# Nanobody variants against a helical face of an RNA polymerase sigma factor

An exposed leucine sits at the centre of this site on an RNA polymerase sigma factor from Bacillales. To one side lie aspartates and a glutamine, and to the other a patch of aromatic and aliphatic side chains.

Target sequence: MELEEEIELIAQAQRGDSDALAKLFHYHYSFLFKYCIKITLNKELTEDLVQDTFLKGIVYIRNYDGTSKFSSWLITIASRLYTDQLRKKKRERFWLKNQREQHRRKLKWDAVKEGLDWSDVMEAFSELEEEIRMPVLLKHYYGFRYEEIAEMLSLREGTVKSRVHNGLKKLRKELAENERAK

Starting nanobody sequence: EVQLLESGGGEVQPGGSLRLSCAASGFTISKYIMSWYRQAPGKQREWVSIILRTGLTLYAESVKGRFTISRDNAKNTLYLQMSSLRAEDTAVYYCARPNGTNIFSFLKPFEYWGQGTLVTVKP

Modelled complex:
Amino acid sequence: MELEEEIELIAQAQRGDSDALAKLFHYHYSFLFKYCIKITLNKELTEDLVQDTFLKGIVYIRNYDGTSKFSSWLITIASRLYTDQLRKKKRERFWLKNQREQHRRKLKWDAVKEGLDWSDVMEAFSELEEEIRMPVLLKHYYGFRYEEIAEMLSLREGTVKSRVHNGLKKLRKELAENERAK
Amino acid sequence: EVQLLESGGGEVQPGGSLRLSCAASGFTISKYIMSWYRQAPGKQREWVSIILRTGLTLYAESVKGRFTISRDNAKNTLYLQMSSLRAEDTAVYYCARPNGTNIFSFLKPFEYWGQGTLVTVKP
Repeated sequence: MELEEEIELIAQAQRGDSDALAKLFHYHYSFLFKYCIKITLNKELTEDLVQDTFLKGIVYIRNYDGTSKFSSWLITIASRLYTDQLRKKKRERFWLKNQREQHRRKLKWDAVKEGLDWSDVMEAFSELEEEIRMPVLLKHYYGFRYEEIAEMLSLREGTVKSRVHNGLKKLRKELAENERAK
Repeated sequence: EVQLLESGGGEVQPGGSLRLSCAASGFTISKYIMSWYRQAPGKQREWVSIILRTGLTLYAESVKGRFTISRDNAKNTLYLQMSSLRAEDTAVYYCARPNGTNIFSFLKPFEYWGQGTLVTVKP
């Protein structure tokens, strides 16, 4: 879908055209799924998060003002929703997260079916803690600024910078070990 | 045999409260996006509130902060708690369900509607 066509679909969707909304979300489905599976590392959570994000997008599409890419706006919605979920389940999340990560092979297969390139970098990325993984992804994969990430995740900017720094350090270490093992 | 039955409407003073109920049968309410809509006299039907399978709730701006959607999965019942009611809230209120469980079903015209319950806010 060309940028000019997307702009027109967004305008139609903002006027209440549900066919335009459906086309727009079909186009962005794979992109949003790729983001959601990177942060959740869980297929069922990803499917729920994608649907919740799209529905929130439907309700608030008139708030989209075009100052960022539509895809970045969707990532912002998904990130806020997932952060809220993590805060509600913080203690239980630790135990369940470790169990879900043991199903990594099936997760990788599901991600590749949606067109995600599961490289050595993505493998190392999946080993980061959630609180570290999100800021690193948002900063260096999706190109958000630190202040945007801070607002998105409800963190102080200093905390975001620290998590990105620590995450990159862990990634460099993991990738160096993978190179030696080859 | 999907059925939706609203109740709880009536007359209320401005600033008053009502709780609407929607008893669902023929399906499990928690598996669907469930919605409240309303239609004031002489106006088109408008969306009021949504509750998703995950429990996420969303509201039209005109009712945000005054209305609360919820559900009781054990009773298979959807609720709309209305407070700080105003004259412009006078309408027939409908609960509705999309044809399927996914978001693209939500974007299509809904086939399943209740008969509606009238809410009248008197001056």

Numbering is sequential along each chain and follows no antibody scheme. The central leucine is target L55. In the starting design, the binder's CDR2 covers it along with target D48 and D52, while CDR3 reaches from it toward target F25 and I58. All structures and binding effects described here are computed, and would need confirming by experiment.

## L52Y

Benchmarked against the starting design, the L52Y variant ranks far lower for predicted binding. Binder L52, in CDR2, rests against target D52 and L55, and with tyrosine there the complex cannot be modelled reliably. The ring is probably too large for a position so close to the target helix. The starting sequence remains the working design.

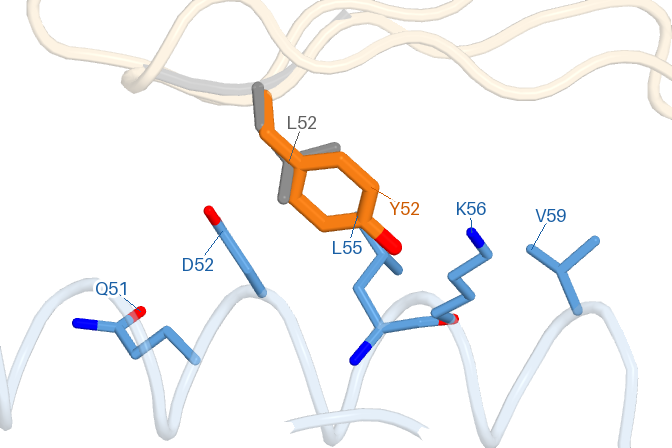
L52Y is laid onto the earlier pose near target Q51, D52 and L55, with the old side chain gray, the new one orange and target residues blue. These views use one predicted model apiece and draw its polar contacts as dashes; some don't hold up in repeat predictions, and the text doesn't count them.

## F104Y

With the working design as the baseline, F104Y keeps predicted affinity about level. Binder F104, in CDR3, lies against target F25 and H26, whereas the tyrosine forms a hydrogen bond to H26. Elsewhere, binder T101 gains a backbone hydrogen bond to target Q51, and binder I50 and L58 lose contact with target L55. The polar gains may roughly offset the lost packing. The working design keeps F104.

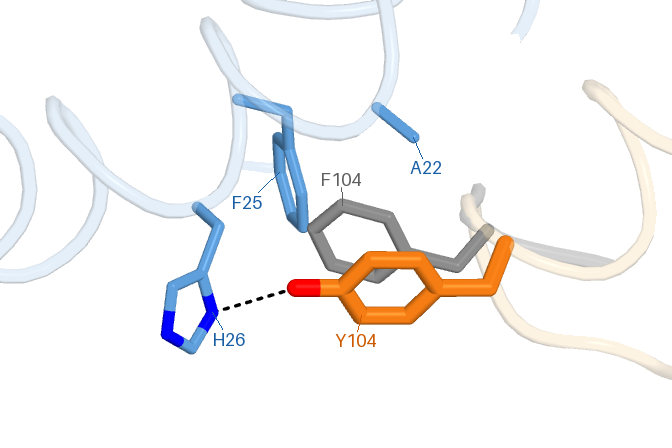
F104Y is shown beside target A22, F25 and H26.

## E111G

Under E111G, the computed affinity of this binder moves upward. Neither glutamate nor glycine at this CDR3 position holds a steady contact with the target, so the effect appears indirect. Binder L56 gains contact with target L55, and binder T101 gains a backbone hydrogen bond to target Q51. Meanwhile, binder W47, I50 and L58 let go of target V59, L55 and K56, respectively.

These exchanges do not clearly explain the gain. Glycine may let the loop settle differently, or removing a negative charge may help near an acidic site. E111G joins the working design.

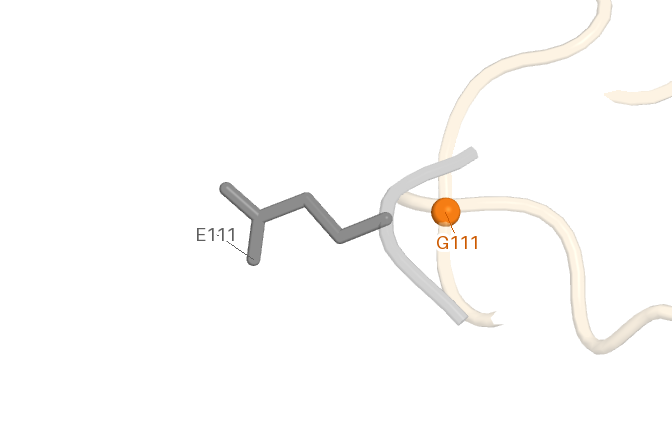
E111G is shown with the old binder laid onto the new pose and no target residue close enough to draw.

## L56D

Following L56D, the modelled complex shows severely impaired binding. Binder L56, in CDR2, lies across target D52, L55 and K56, and the aspartate variant has no dependable placement. The change removes a nonpolar surface and would bring a carboxylate close to target D52, a penalty that the neighbouring lysine apparently cannot offset. Leucine stays.

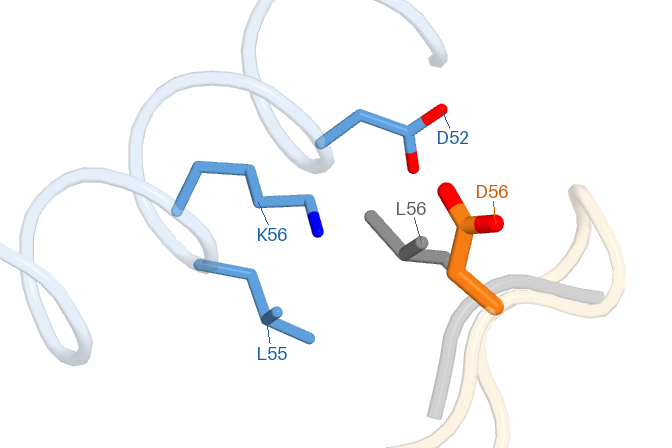
L56D is laid onto the earlier pose beside target D52, L55 and K56.

## I103M

Against the working design, the I103M variant ranks far lower for predicted binding. Binder I103, in CDR3, contacts target L55, but with methionine the binding geometry becomes uncertain. Both residues are hydrophobic, which suggests that the compact, branched shape of isoleucine matters here. The change is dropped.

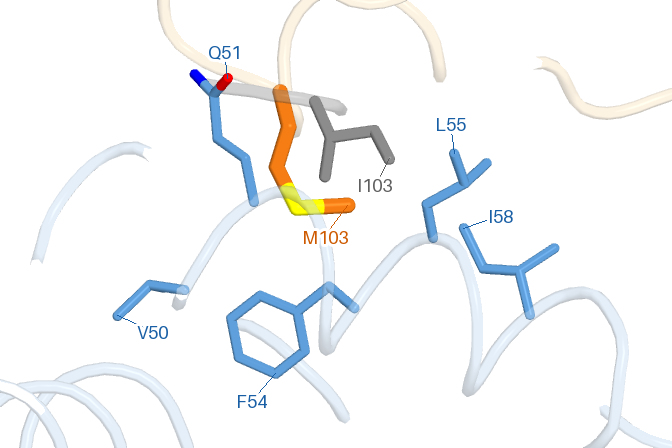
I103M is shown among target V50, Q51, F54, L55 and I58.

## I103Y

Relative to the working design, I103Y sharply lowers expected affinity. The isoleucine's contact with target L55 gives way to a complex with no well-defined arrangement. A rigid aromatic ring serves no better than flexible methionine, consistent with a space that poorly accommodates longer side chains. Binder I103 is retained.

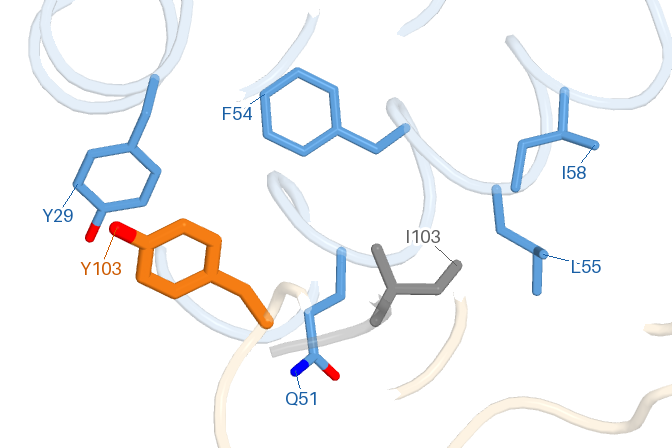
I103Y is shown among target Y29, Q51, F54, L55 and I58.

## K108Q

Under K108Q, predicted affinity hardly moves. Binder K108, in CDR3, only grazes target D19, and glutamine finds no lasting partner. The contact of binder L56 with target L55 and the backbone hydrogen bond from binder T101 to target Q51 both disappear at little apparent cost. The charge at this edge of the interface seems to matter little, and the working design keeps K108.

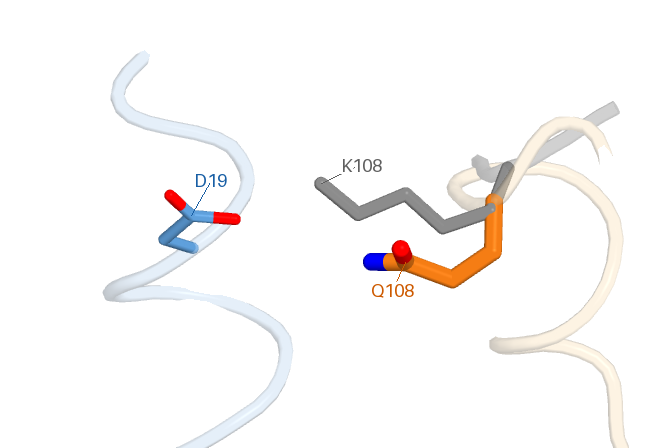
K108Q is shown near target D19.

## R53K

Following R53K, the complex shows impaired binding in the prediction. Binder R53, in CDR2, lies against target D48 and forms a salt bridge with it, while lysine only brushes target D48 and Q51. Binder I33 and W47 gain contacts with target L55 and V59, respectively, and binder L56 trades target L55 for L81, without making up the loss.

Positive charge alone appears insufficient. Arginine's longer reach and broad guanidinium group probably meet the carboxylate better, and R53 stays.

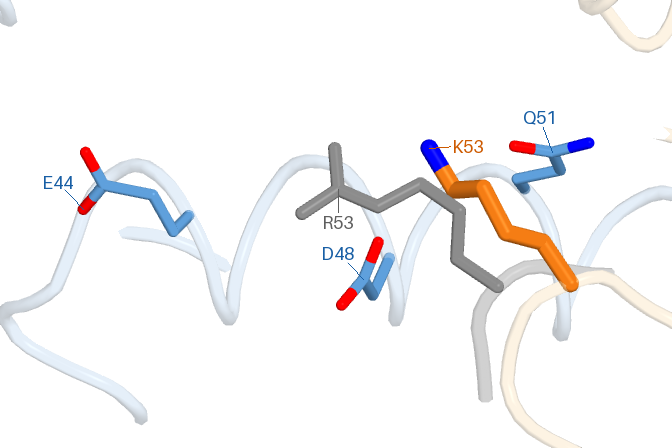
R53K is shown with target E44, D48 and Q51.

## I33L

Benchmarked against the working design, the I33L variant ranks lower for computed binding. Binder I33, in CDR1, has only a glancing contact with target Q51, whereas leucine settles against target L55. Binder F104 also picks up target H26, and binder L107 picks up target L21 and A22, while binder L56 loses target L55.

The contacts do not explain the decline, a reminder that added packing need not mean a better fit. Isoleucine is kept.

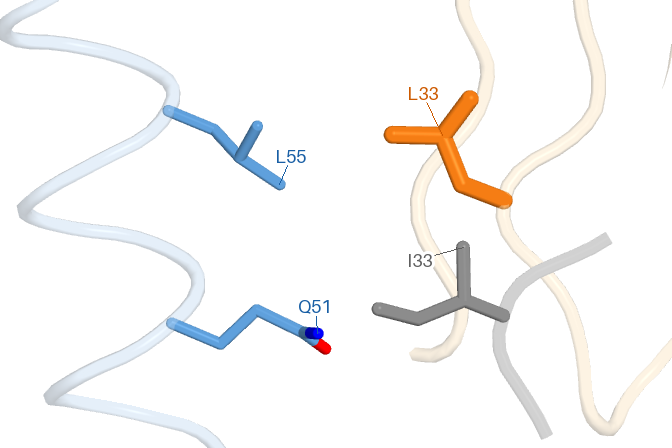
I33L is shown beside target Q51 and L55.

## R53N

With the working design as the baseline, R53N greatly lowers predicted affinity. No reliable complex emerges once the arginine that pairs with target D48 is gone. Asparagine is both short and neutral, which may explain why it fares worse than lysine, where the charge at least survives. The working design is unchanged.

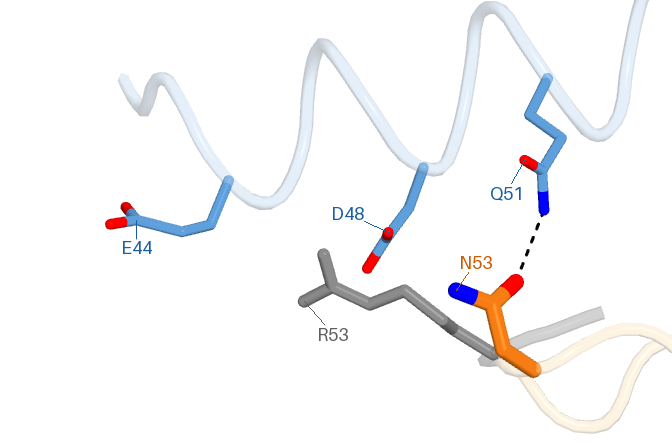
R53N is shown with target E44, D48 and Q51.

## T54N

Under T54N, modelled affinity moves steeply downward. Binder T54, in CDR2, nestles against target D48 and D52 and forms a hydrogen bond to D52. The asparagine variant cannot be placed with any certainty. An amide can also donate hydrogen bonds, but probably not with the reach and angle of threonine's hydroxyl. T54 is retained.

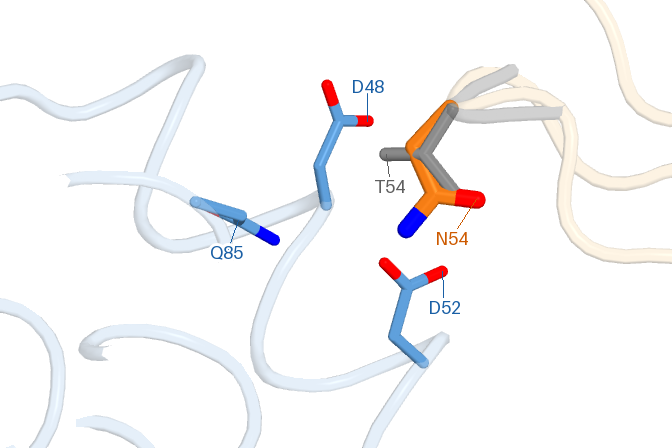
T54N is laid onto the earlier pose near target D48, D52 and Q85.

## L52Y in the G111 background

Following L52Y, now made with binder G111 present, the complex shows greatly impaired predicted binding. Binder L52 contacts target Q51 and L55 in this background, and tyrosine again leaves the docking unresolved. The CDR3 change does not appear to make room for a ring in CDR2, and the variant is set aside.

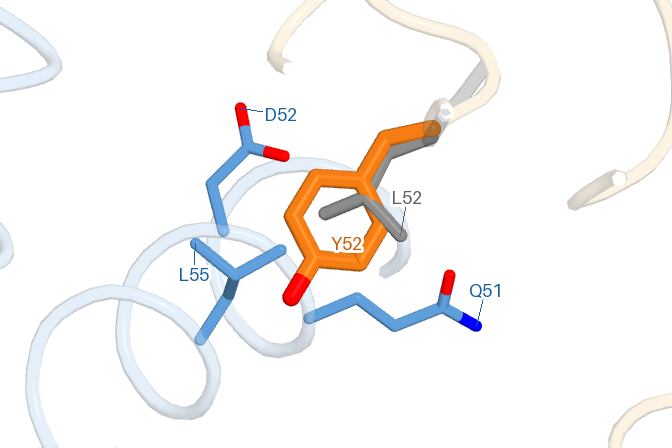
L52Y is laid onto the earlier pose beside target Q51, D52 and L55.

## T54Y

Compared with the working design, the T54Y variant ranks far lower for expected binding. Threonine's close fit against target D48 and D52, with its hydrogen bond to the latter, is replaced by no credible bound arrangement. Tyrosine keeps a hydroxyl but carries it much farther from the backbone. Together with T54N, this suggests a need for a small donor at short range, and threonine stays.

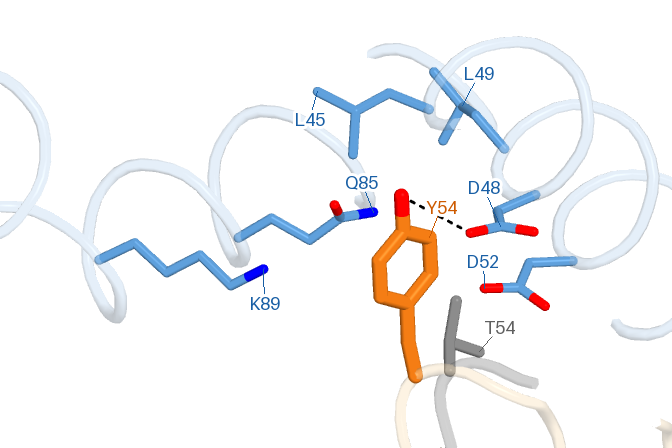
T54Y is shown among target L45, D48, L49, D52, Q85 and K89.

## R53T

Relative to the working design, R53T drastically lowers computed affinity. Threonine cannot reproduce the arginine's salt bridge to target D48, and the variant's position on the target is uncertain. The results for lysine, asparagine and threonine all fit a need for both charge and reach. Binder R53 is kept.

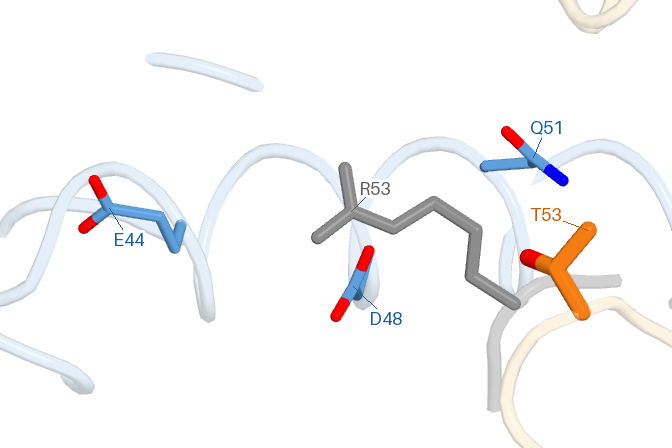
R53T is shown with target E44, D48 and Q51.

## L52K

Under L52K, the predicted affinity of this binder falls a long way. Binder L52 sits against target Q51 and L55, while the lysine variant yields no trustworthy complex. A positive charge might seem suited to nearby target D48 and D52, but the long side chain probably meets the same crowding as tyrosine. The change is not carried forward.

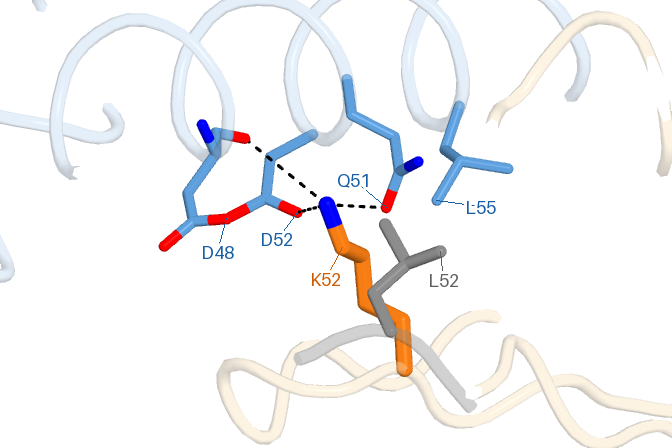
L52K is shown among target D48, Q51, D52 and L55.

## N102G

Following N102G, the modelled complex shows improved binding. Binder N102, in CDR3, makes only marginal contact with target Q51, whereas glycine forms a backbone hydrogen bond to it, and the corresponding bond from binder T101 is lost. The binder also shifts on the target. Its L56 gains target L81 and its L58 gains target K56 and V59, while its L56 and I103 lose target L55.

Glycine's small size and backbone freedom plausibly let the loop approach target Q51 more comfortably, though the wider shift may contribute too. N102G joins E111G in the working design.

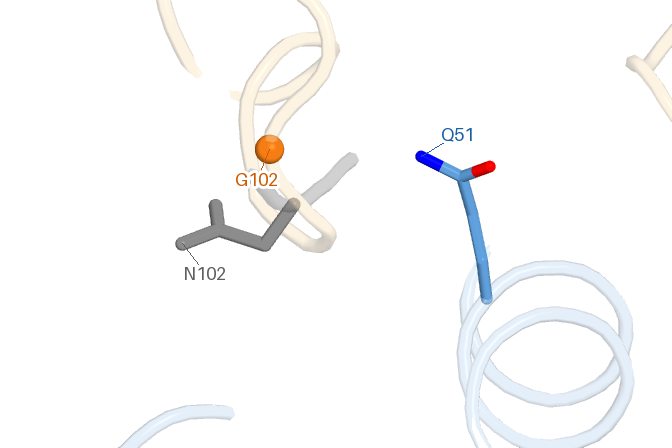
N102G is shown beside target Q51.

## L52S

Benchmarked against this working design, the L52S variant ranks higher for predicted binding. Where binder L52 leans on target D52 and L55, serine forms a hydrogen bond to D52. Binder L56 also gains contact with target K56, and binder L107 with target F25.

A small hydroxyl side chain probably suits the neighbouring carboxylate better than leucine does, while avoiding the bulk of tyrosine or lysine. L52S is carried forward.

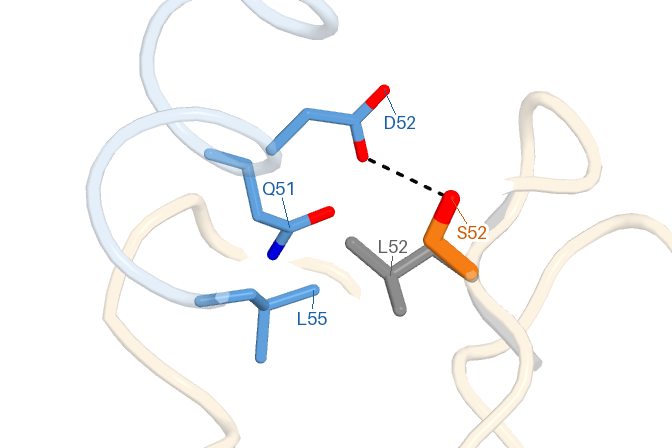
L52S is shown beside target Q51, D52 and L55.

## T101S

With the working design as the baseline, T101S keeps expected affinity about where it is. Threonine and serine at this CDR3 position both just skim target Q51, so the threonine methyl group seems to contribute little. The working design keeps T101.

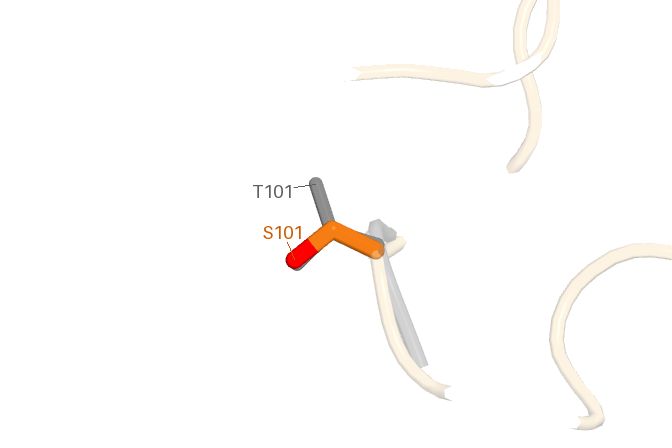
T101S is shown with no target residue close enough to draw.

## L52S+N102G+E111G

The best design overall carries L52S+N102G+E111G and ranks far above the starting design for predicted binding. Its interface is modelled with confidence.

Final sequence: EVQLLESGGGEVQPGGSLRLSCAASGFTISKYIMSWYRQAPGKQREWVSIISRTGLTLYAESVKGRFTISRDNAKNTLYLQMSSLRAEDTAVYYCARPNGTGIFSFLKPFGYWGQGTLVTVKP

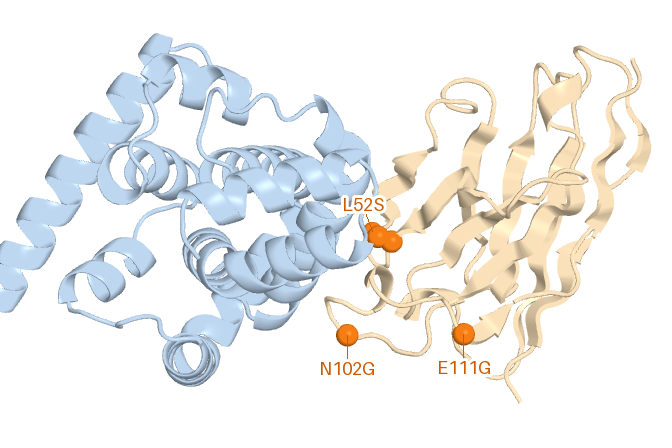
The whole final complex is shown with the target pale blue, the binder pale orange and the changed residues of L52S+N102G+E111G as orange spheres.

## What this target wants from a binder

On the acidic side of the site, the predictions favor an arginine flanked by small hydroxyl residues. Binder R53 forms a salt bridge with target D48 and a hydrogen bond to target Q51, while binder S52 and T54 both bond to target D52. Target Q51 also takes backbone hydrogen bonds from binder G102 and I103. Glycine is favored over the starting residue at binder positions 102 and 111, the latter apparently acting indirectly.

Across the rest of the site, the favored design presents hydrophobic side chains. Binder I33, L58 and F106 surround target L55, and binder L56 spans target D52, K56 and L81. Binder I103 fits against target Y29, E47 and Q51, while binder F104, F106 and L107 gather around target F25. In the framework, W47 meets target V59 and K64 bonds to target Y60. No variant tests binder W47, L58, K64, F106 or L107, so their roles rest on modelled contacts alone.

The predictions tolerate F104Y, K108Q and T101S without rewarding them. They argue against long or bulky residues at binder positions 52 and 54, shorter replacements for R53, and an acid at position 56. They also favor keeping isoleucine at binder positions 33 and 103, where even a similar hydrophobic side chain lowers expected affinity.